# Antibody variants against a TfoX C-terminal domain-containing protein

## The starting design and how it sits

The starting design is an antibody Fv modelled against a TfoX C-terminal domain-containing protein from Alphaproteobacteria. All structures and binding changes described here are computed predictions, not experimental observations.

Target sequence: MTDAPPQPDSNSLHALPGLGPKTIGWLAEIGVTNADALRALGAVEAYRRLRMTSPQRVSRNALWALHAALLGIPWTSLDAATKASLLAELDPVPQQTLRNQR

Starting design: VH: QVQLVQSGAEVKKPGASVKVSCKASGYTFTYYALHWVRQAPGQGLEWMGRIIPFIGTTKYAPRLQDRVTMTRDTSTSTVYMELSSLRSEDTAVYYCARENYSQGNSLAYWGQGTTVTVSS VL: DVVMTQSPLSLPVTLGQPASISCKSSQSLLNSDGENSLNWFQQRPGQSPRRLIYEVSNRDSGVPDRFSGSGSGTDFTLKISRVEAEDVGVYYCMQNLQDTWTFGQGTRLEIK

Co-folded model of the target and the binder:
């Protein structure tokens, strides 16, 4: 029932590299249904919300994967400084106390 | 500074219920799960469960699942733990504790504890 | 549930001597990130528990470097290189690999 082929959706989460069908399904559960929504929310806030729905399903690798997907690179390419920056954003400091808790 | 301040001591009779509060401050309340851990006199720590304040979902230890209810009030940044059908074995100090993500999602911050005594 | 078994349950130690506490889990604590979800807590008499170590070997802020953790899989160890009087208390391991968390039975450290 179509006179034209279905339009490819470049805003689909499936267009982002390194996101599998399970992660895409989990993002939909938190209301993130397309790539623009994920970019607007950001990897750290998306990861936090995924943890908030089911902590058992969501590992720290998911944080790396979300961030790398938005950059268009493999998550195994993320360096230690980038990972440290993402973790600092997850646990926003009240201050120097977090630095002393290593 | 992250703080978890709990409600005061309670004395209850067997068969009653108790509801303990834990007021959080110094961080964004909805960002982190809060857990409840209890300790009977002279005994070890027992994990009771946790609540995710953002959406209010819970997970309970199987031993307590039929008797424990955890709720939250985001407007007061407060979590509650209610234990029903109390028995003398429920006499314990009840702690709330908060996760953090960058440190293995482990219990970094603890409340001061609330003593609940169940006696006939 | 993952069962956490500590040994010894009672540990009398002479001041200045080392102490070692074992924690064994009924299944591997290695998570999908390659980290072991094993934590150590100290509870001094009359106080709330305090986290000492997370992810096997990372000391919390303010924890003296005489405390160290090691191990992987199912076998984990907390060591105190030189026991001081302030170390008296009960030590618990805890796994947070799964959605239900469990503590070991505790090890009571005493000065003899």
């Amino acid at each position: 029932m179509t006179d034209a082929p279905p339009q490819p959706d470049s805003n689909s989460l499936h267009a982002l590299p390194g996101l599998g069908p399970k992660t895409i399904g989990w993002l939909a559960e938190i209301g993130v249904t397309n790539a623009d929504a994920l970019r607007a929310l950001g990897a750290v806030e998306a990861y936090r919300r995924l943890r908030m729905t089911s902590p058992q399903r969501v590992s720290r690798n998911a944080l790396w994967a979300l961030h790398a997907a938005l950059l268009g690179i493999p998550w195994t390419s993320l360096d230690a400084a980038t990972k440290a920056s993402l973790l600092a954003e997850l646990d926003p400091v009240p201050q120097q106390t977090l630095r002393n808790q290593r | 500074q992250v703080q978890l301040v709990q409600s005061g001591a309670e004395v209850k009779k067997p068969g009653a219920s108790v509801k303990v509060s834990c007021k959080a401050s110094g961080y964004t309340f909805t960002y982190y799960a809060l857990h409840w851990v209890r300790q009977a006199p002279g005994q070890g720590l027992e994990w009771m469960g946790r609540i995710i304040p953002f959406i209010g979902t819970t997970k309970y230890a199987p031993r307590l699942q039929d008797r424990v209810t955890m709720t939250r009030d985001t407007s007061t940044s407060t979590v509650y733990m209610e234990l029903s059908s109390l028995r003398s074995e429920d006499t314990a100090v009840y702690y709330c504790a908060r996760e953090n993500y960058s440190q293995g999602n482990s219990l970094a911050y603890w409340g001061q504890g609330t003593t609940v005594t169940v006696s006939s | 549930d993952v069962v956490m078994t500590q040994s010894p349950l009672s540990l009398p130690v002479t001041l200045g001597q080392p102490a070692s506490i074992s924690c064994k889990s009924s299944q591997s604590l290695l998570n999908s990130d390659g980290e072991n979800s094993l934590n150590w807590f100290q509870q001094r008499p009359g106080q709330s528990p305090r986290r000492l170590i997370y992810e096997v070997s990372n000391r919390d802020s303010g924890v003296p470097d005489r405390f160290s953790g090691s191990g992987s899989g199912t076998d984990f160890t907390l060591k105190i290189s030189r026991v001081e009087a302030e170390d008296v208390g009960v030590y618990y391991c805890m796994q947070n690999l799964q959605d239900t968390w469990t503590f070991g039975q505790g090890t009571r450290l005493e000065i003899k």

Residues are numbered sequentially along each chain, not by an antibody numbering scheme.

Heavy-chain Tyr31, Ile52, Phe54 and Ile55 cover the target's helical residues Arg48, Met52 and Thr53, along with nearby Pro55. Heavy-chain Glu99 forms a salt bridge with target Arg51, while heavy-chain Tyr32, Ser102 and the backbone of Tyr101 hydrogen-bond to target Asp91. Light-chain Asp33 sits against the target's Ser59, Arg60 and Asn61. Light-chain Glu55 pairs with target Arg60, and light-chain Asp99 rests on target Gln56.

## The margins of CDR-H3 and CDR-L1

Trial 1 puts serine in place of heavy-chain Tyr109, in CDR-H3. Per the model, this swap probably impairs recognition of the target. Tyr109 has no steady contact with the target, yet the variant cannot be placed reliably. The ring may support its own loop, but the contacts do not explain the loss.

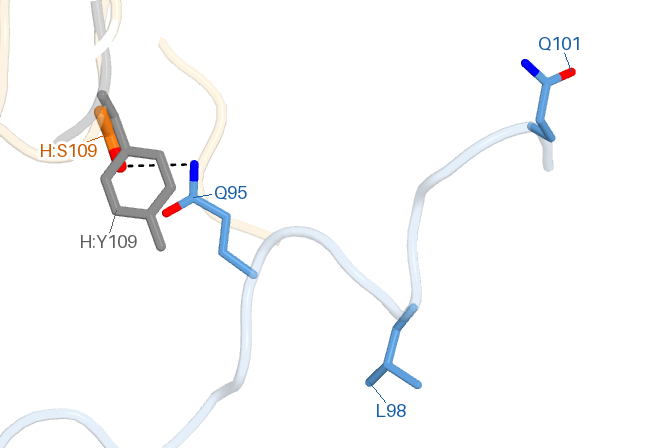
Serine (orange) in place of heavy-chain Tyr109 (gray), with target Gln95, Leu98 and Gln101 (blue). Here and below, any dashes link polar atoms that lie close in one sampled model; some don't hold up in repeat predictions, and the text doesn't count them.

Trial 2 puts phenylalanine in place of light-chain Gly34, in CDR-L1. Versus the best design so far, still the starting one, this variant is probably the weaker binder. Gly34 makes no lasting target contact, and the variant's position on the target is uncertain. Glycine allows backbone shapes that other residues resist, so the swap may disturb the loop that presents light-chain Asp33.

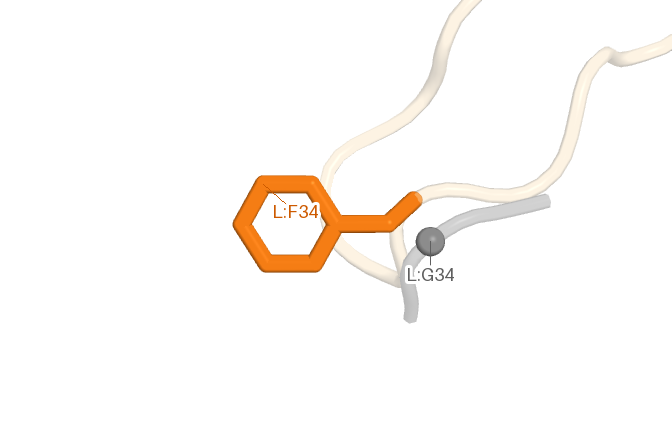
Phenylalanine in place of light-chain Gly34, with no target residue close enough to be drawn.

## Around target Met52 and Thr53

Trial 3 combines alanine in place of heavy-chain Tyr31, in CDR-H1, with leucine in place of light-chain Arg59, in CDR-L2. This mutant is expected to bind less avidly than the best design so far. Tyr31 lies against target Arg48 and Met52, whereas Arg59 has no steady partner on the target. The variant has no dependable pose. Losing the aromatic surface is a plausible cause, though this trial cannot separate the swaps.

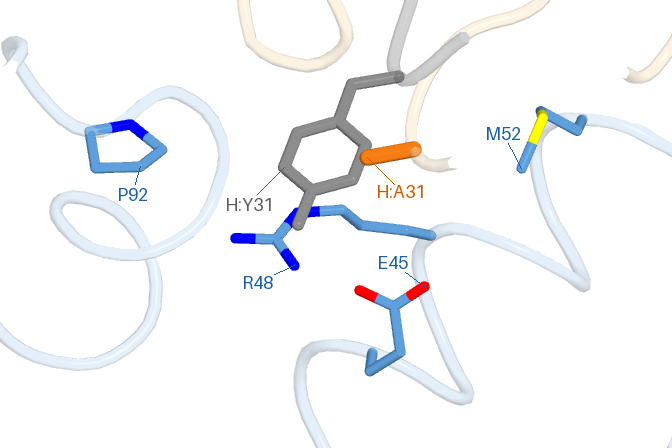
Alanine in place of heavy-chain Tyr31, with target Glu45, Arg48, Met52 and Pro92.

Trial 4 puts leucine in place of heavy-chain Ile55, in CDR-H2. In this variant, the predicted strength of the interaction is about preserved. Isoleucine rests on target Thr53, which leucine only grazes. The pose shifts: heavy-chain Phe54 picks up Thr53, and heavy-chain Tyr101 loses its packing against target Asp91. These changes may offset one another, and the swap is not carried forward.

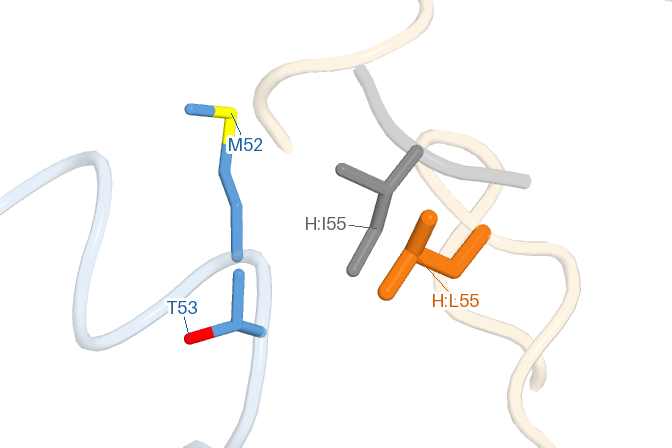
Leucine in place of heavy-chain Ile55, with target Met52 and Thr53.

## The light-chain side of the interface

Trial 5 pairs asparagine in place of light-chain Asp33, in CDR-L1, with tryptophan in place of light-chain Asn58, in CDR-L2. Against the best design so far, the variant loses heavily on predicted affinity. Asp33 hydrogen-bonds to target Ser59 and Asn61 and to the backbone of Arg60 and Asn61, while Asn58 has no stable target contact. No reliable pose emerges after the swaps. A neutral amide may be a poor substitute for a carboxylate facing backbone NH groups, but the bulky tryptophan could also contribute.

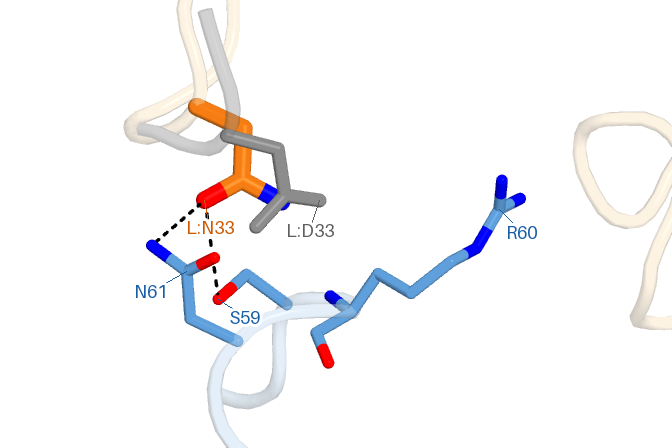
Asparagine in place of light-chain Asp33, with target Ser59, Arg60 and Asn61.

Trial 6 turns to lysine in place of light-chain Arg59 and proline in place of light-chain Asp60. Together they are predicted to hurt binding. Neither original residue steadily touches the target, and the variant's placement is unresolved, so contacts offer no explanation. Proline might strain the CDR-L2 backbone, but its effect is not isolated.

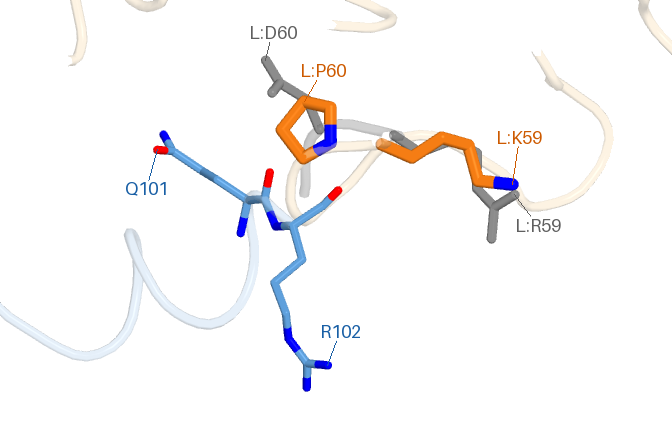
Proline in place of light-chain Asp60 and lysine in place of light-chain Arg59, laid onto the earlier design's pose, with target Gln101 and Arg102.

## The first and second loops of both chains

Trial 7 puts arginine in place of heavy-chain Tyr32, in CDR-H1. Per the model, this probably impairs recognition severely. Tyr32 hydrogen-bonds to target Asp91 and the backbone of Leu90, and the arginine variant finds no convincing pose. Although arginine could in principle pair with Asp91, the site seems to depend on the reach and geometry of tyrosine's ring and hydroxyl.

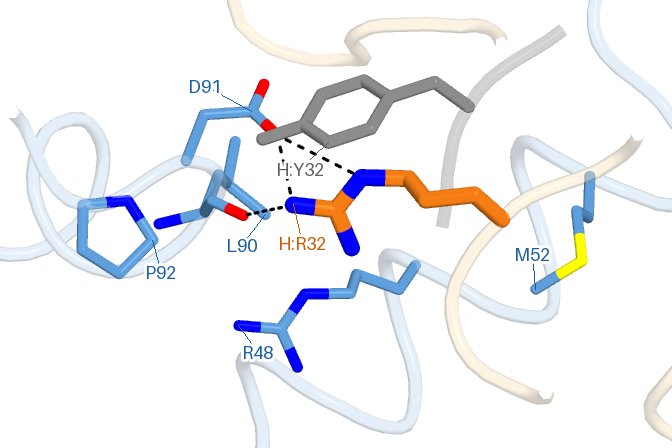
Arginine in place of heavy-chain Tyr32, with target Arg48, Met52, Leu90, Asp91 and Pro92.

Trial 8 puts glutamine in place of light-chain Ser32, in CDR-L1. Versus the best design so far, the variant is predicted to be about as good a binder. Serine brushes target Ser59 and Asn61, and glutamine does the same while just reaching target Arg57. Such glancing contacts apparently add little, and serine stays.

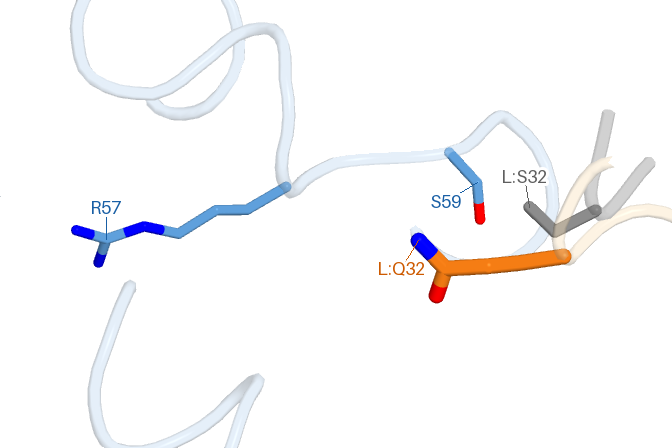
Glutamine in place of light-chain Ser32, with target Arg57 and Ser59.

Trial 9 puts tryptophan in place of heavy-chain Ile52, in CDR-H2. By prediction, this mutant should bind less avidly than the best design so far. Isoleucine fits against target Met52 and Pro55, whereas the tryptophan variant has no well-defined placement. Both side chains are hydrophobic, which suggests that the indole is too large or poorly shaped for this space.

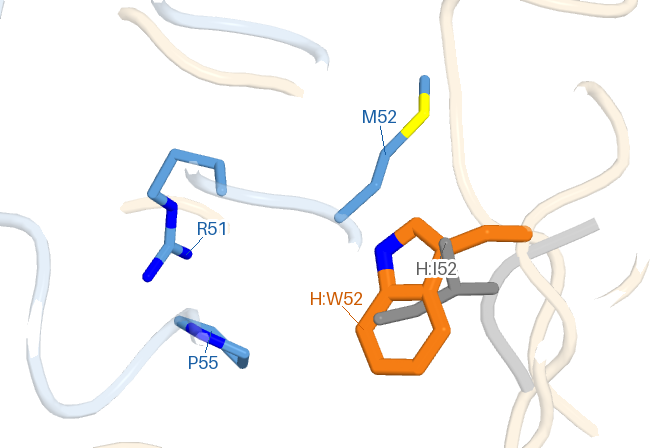
Tryptophan in place of heavy-chain Ile52, with target Arg51, Met52 and Pro55.

Trial 10 puts glutamine in place of light-chain Arg59. In this variant, the modelled interaction is essentially preserved. Neither residue holds a steady target contact. Arginine thus looks dispensable here, which hints that the accompanying swaps drive the losses in trials 3 and 6, although leucine and lysine are not tested alone. The starting design remains the best design so far.

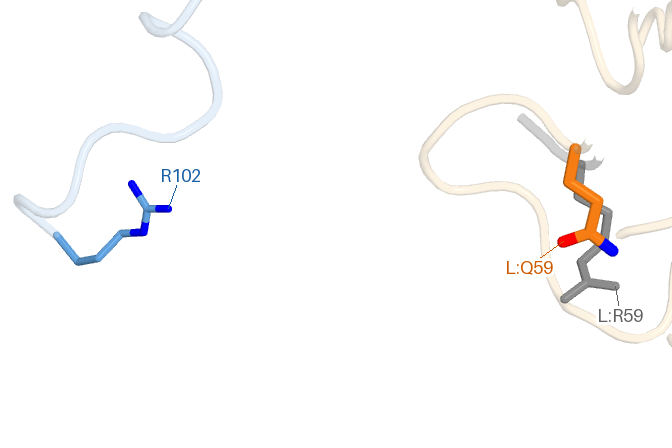
Glutamine in place of light-chain Arg59, with target Arg102.

## The heavy chain over target Arg51, Met52 and Asp91

Trial 11 puts leucine in place of heavy-chain Tyr101, in CDR-H3. Against the best design so far, the variant wins on predicted affinity. Tyrosine lies against target Arg48, Arg51, Leu90 and Asp91. Leucine keeps the packing with Arg48 and Leu90, and its backbone still hydrogen-bonds to Asp91. The smaller side chain may fit more comfortably, though the contacts alone do not explain the gain. Leu101 is carried forward.

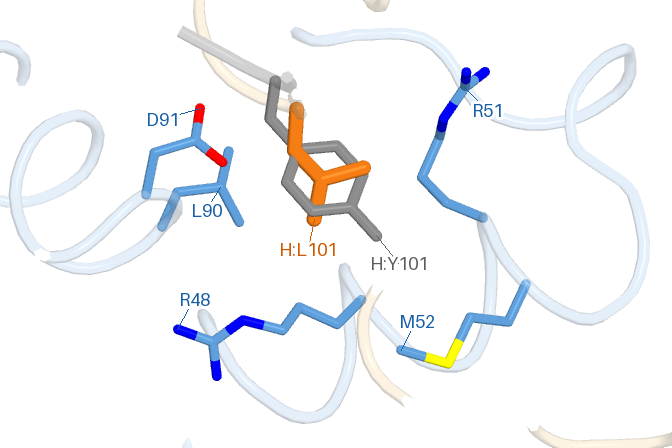
Leucine in place of heavy-chain Tyr101, with target Arg48, Arg51, Met52, Leu90 and Asp91.

Trial 12 takes up glutamine in place of heavy-chain Glu99, also in CDR-H3. It is predicted to hurt binding relative to the Leu101 design. There, Glu99 only grazes target Arg51, and glutamine has no steady contact at all. Heavy-chain Tyr32 and Asn105 lose their respective hydrogen bonds to the target's Leu90 backbone and Arg51, and heavy-chain Ser102 leaves target Leu87. Heavy-chain Val2, Ile52 and Leu101 gain packing with target Pro94, Thr53 and Arg51, respectively, without making up the difference. A negative charge near Arg51 may matter even without a close salt bridge, and Glu99 stays.

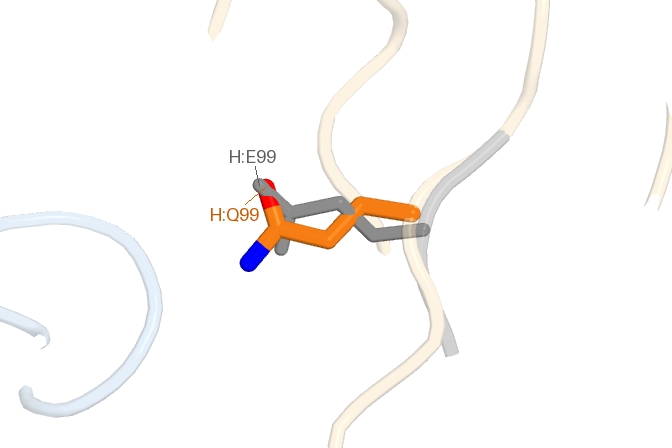
Glutamine in place of heavy-chain Glu99, with the old binder laid onto the new pose and no target residue close enough to be drawn.

Trial 13 combines phenylalanine in place of heavy-chain Ile55 with lysine in place of heavy-chain Asn100, in CDR-H3. Per the model, the pair probably enhances recognition greatly over the best design so far. Phe55 covers target Met52 as well as Thr53, and Lys100 settles against target Asp91, which asparagine only skims. Heavy-chain Thr57 gains a hydrogen bond to the Met52 backbone. Target Arg51 regains its salt bridge with heavy-chain Glu99 and meets heavy-chain Leu101, but loses its hydrogen bond with heavy-chain Asn105. Heavy-chain Ser102 gives up its packing against Asp91.

Broader hydrophobic cover and a positive charge beside an acidic residue are both plausible reasons, but neither swap can be credited alone. Both are carried forward.

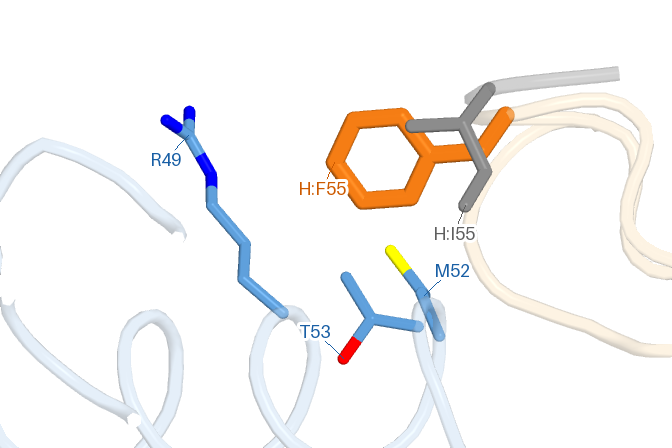
Phenylalanine in place of heavy-chain Ile55, with target Arg49, Met52 and Thr53.

## CDR-H1 along the target helix

Trial 14 puts phenylalanine in place of heavy-chain Ala33. Versus the best design so far, this variant is probably the stronger binder in the model. Alanine has no steady target contact, while the ring reaches target Arg51, Met52 and Pro55, apparently filling unused space. The backbone of light-chain Ser32 also gains a hydrogen bond to target Asn61. In exchange, heavy-chain Ile52 leaves target Pro55, heavy-chain Phe55 leaves target Thr53, and heavy-chain Thr57 loses its bond to the Met52 backbone. Phe33 is carried forward.

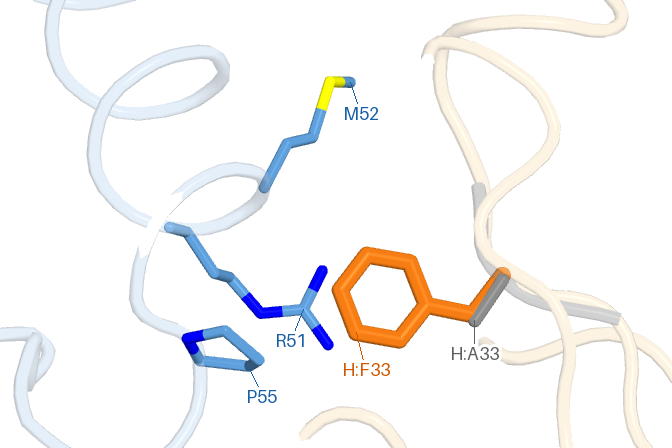
Phenylalanine in place of heavy-chain Ala33, with target Arg51, Met52 and Pro55.

Trial 15 puts tryptophan in place of heavy-chain Tyr31. This mutant is expected to bind much as the best design so far does. Tryptophan keeps the contact with target Arg48 and adds Pro92. Heavy-chain Phe55 regains target Thr53, while light-chain Ser32 loses its bond to target Asn61. The larger ring seems to bring no net benefit, and Tyr31 stays.

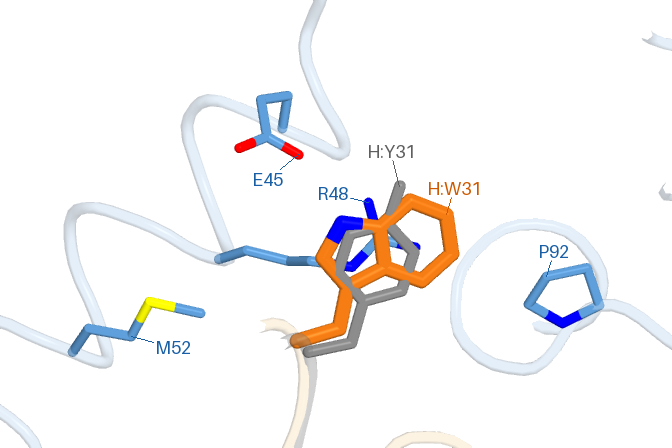
Tryptophan in place of heavy-chain Tyr31, with target Glu45, Arg48, Met52 and Pro92.

## The whole interface

The best design overall is the trial 14 variant. Its heavy chain has phenylalanine in place of both Ala33 and Ile55, lysine in place of Asn100 and leucine in place of Tyr101, and its light chain is unchanged. It is predicted to bind far better than the start, and its interface is modelled with confidence.

Final design: VH: QVQLVQSGAEVKKPGASVKVSCKASGYTFTYYFLHWVRQAPGQGLEWMGRIIPFFGTTKYAPRLQDRVTMTRDTSTSTVYMELSSLRSEDTAVYYCAREKLSQGNSLAYWGQGTTVTVSS VL: DVVMTQSPLSLPVTLGQPASISCKSSQSLLNSDGENSLNWFQQRPGQSPRRLIYEVSNRDSGVPDRFSGSGSGTDFTLKISRVEAEDVGVYYCMQNLQDTWTFGQGTRLEIK

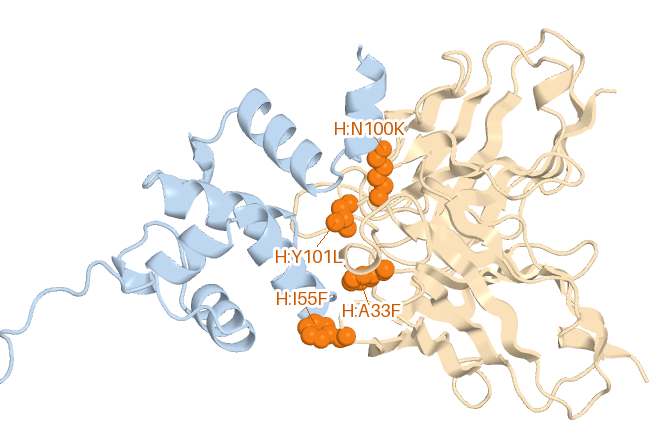
The whole final complex, with the target in pale blue, the binder in pale orange and the side chains that differ from the start as orange spheres.

## What this target wants from a binder

The predictions favor a hydrophobic cluster around target Met52, built from heavy-chain Phe33, Ile52, Phe54 and Phe55. Beside it, either tyrosine or tryptophan at heavy-chain position 31 covers target Arg48. Around target Leu90 and Asp91, they favor hydrogen bonds from heavy-chain Tyr32 and Ser102, and leucine over tyrosine at heavy-chain position 101. Heavy-chain Lys100 sits here too, though its support comes only in combination with Phe55.

Two acidic residues appear worth keeping: heavy-chain Glu99 opposite target Arg51, and light-chain Asp33 against target Ser59 to Asn61, the latter judged from its contacts and a paired swap. Glutamine is tolerated at light-chain position 32 or 59 but adds nothing evident.

The predictions argue against arginine at heavy-chain position 32, tryptophan at heavy-chain position 52 and glutamine at heavy-chain position 99. They also caution against assuming that a residue without target contacts is free to change, since serine in place of heavy-chain Tyr109 and phenylalanine in place of light-chain Gly34 each weaken predicted binding.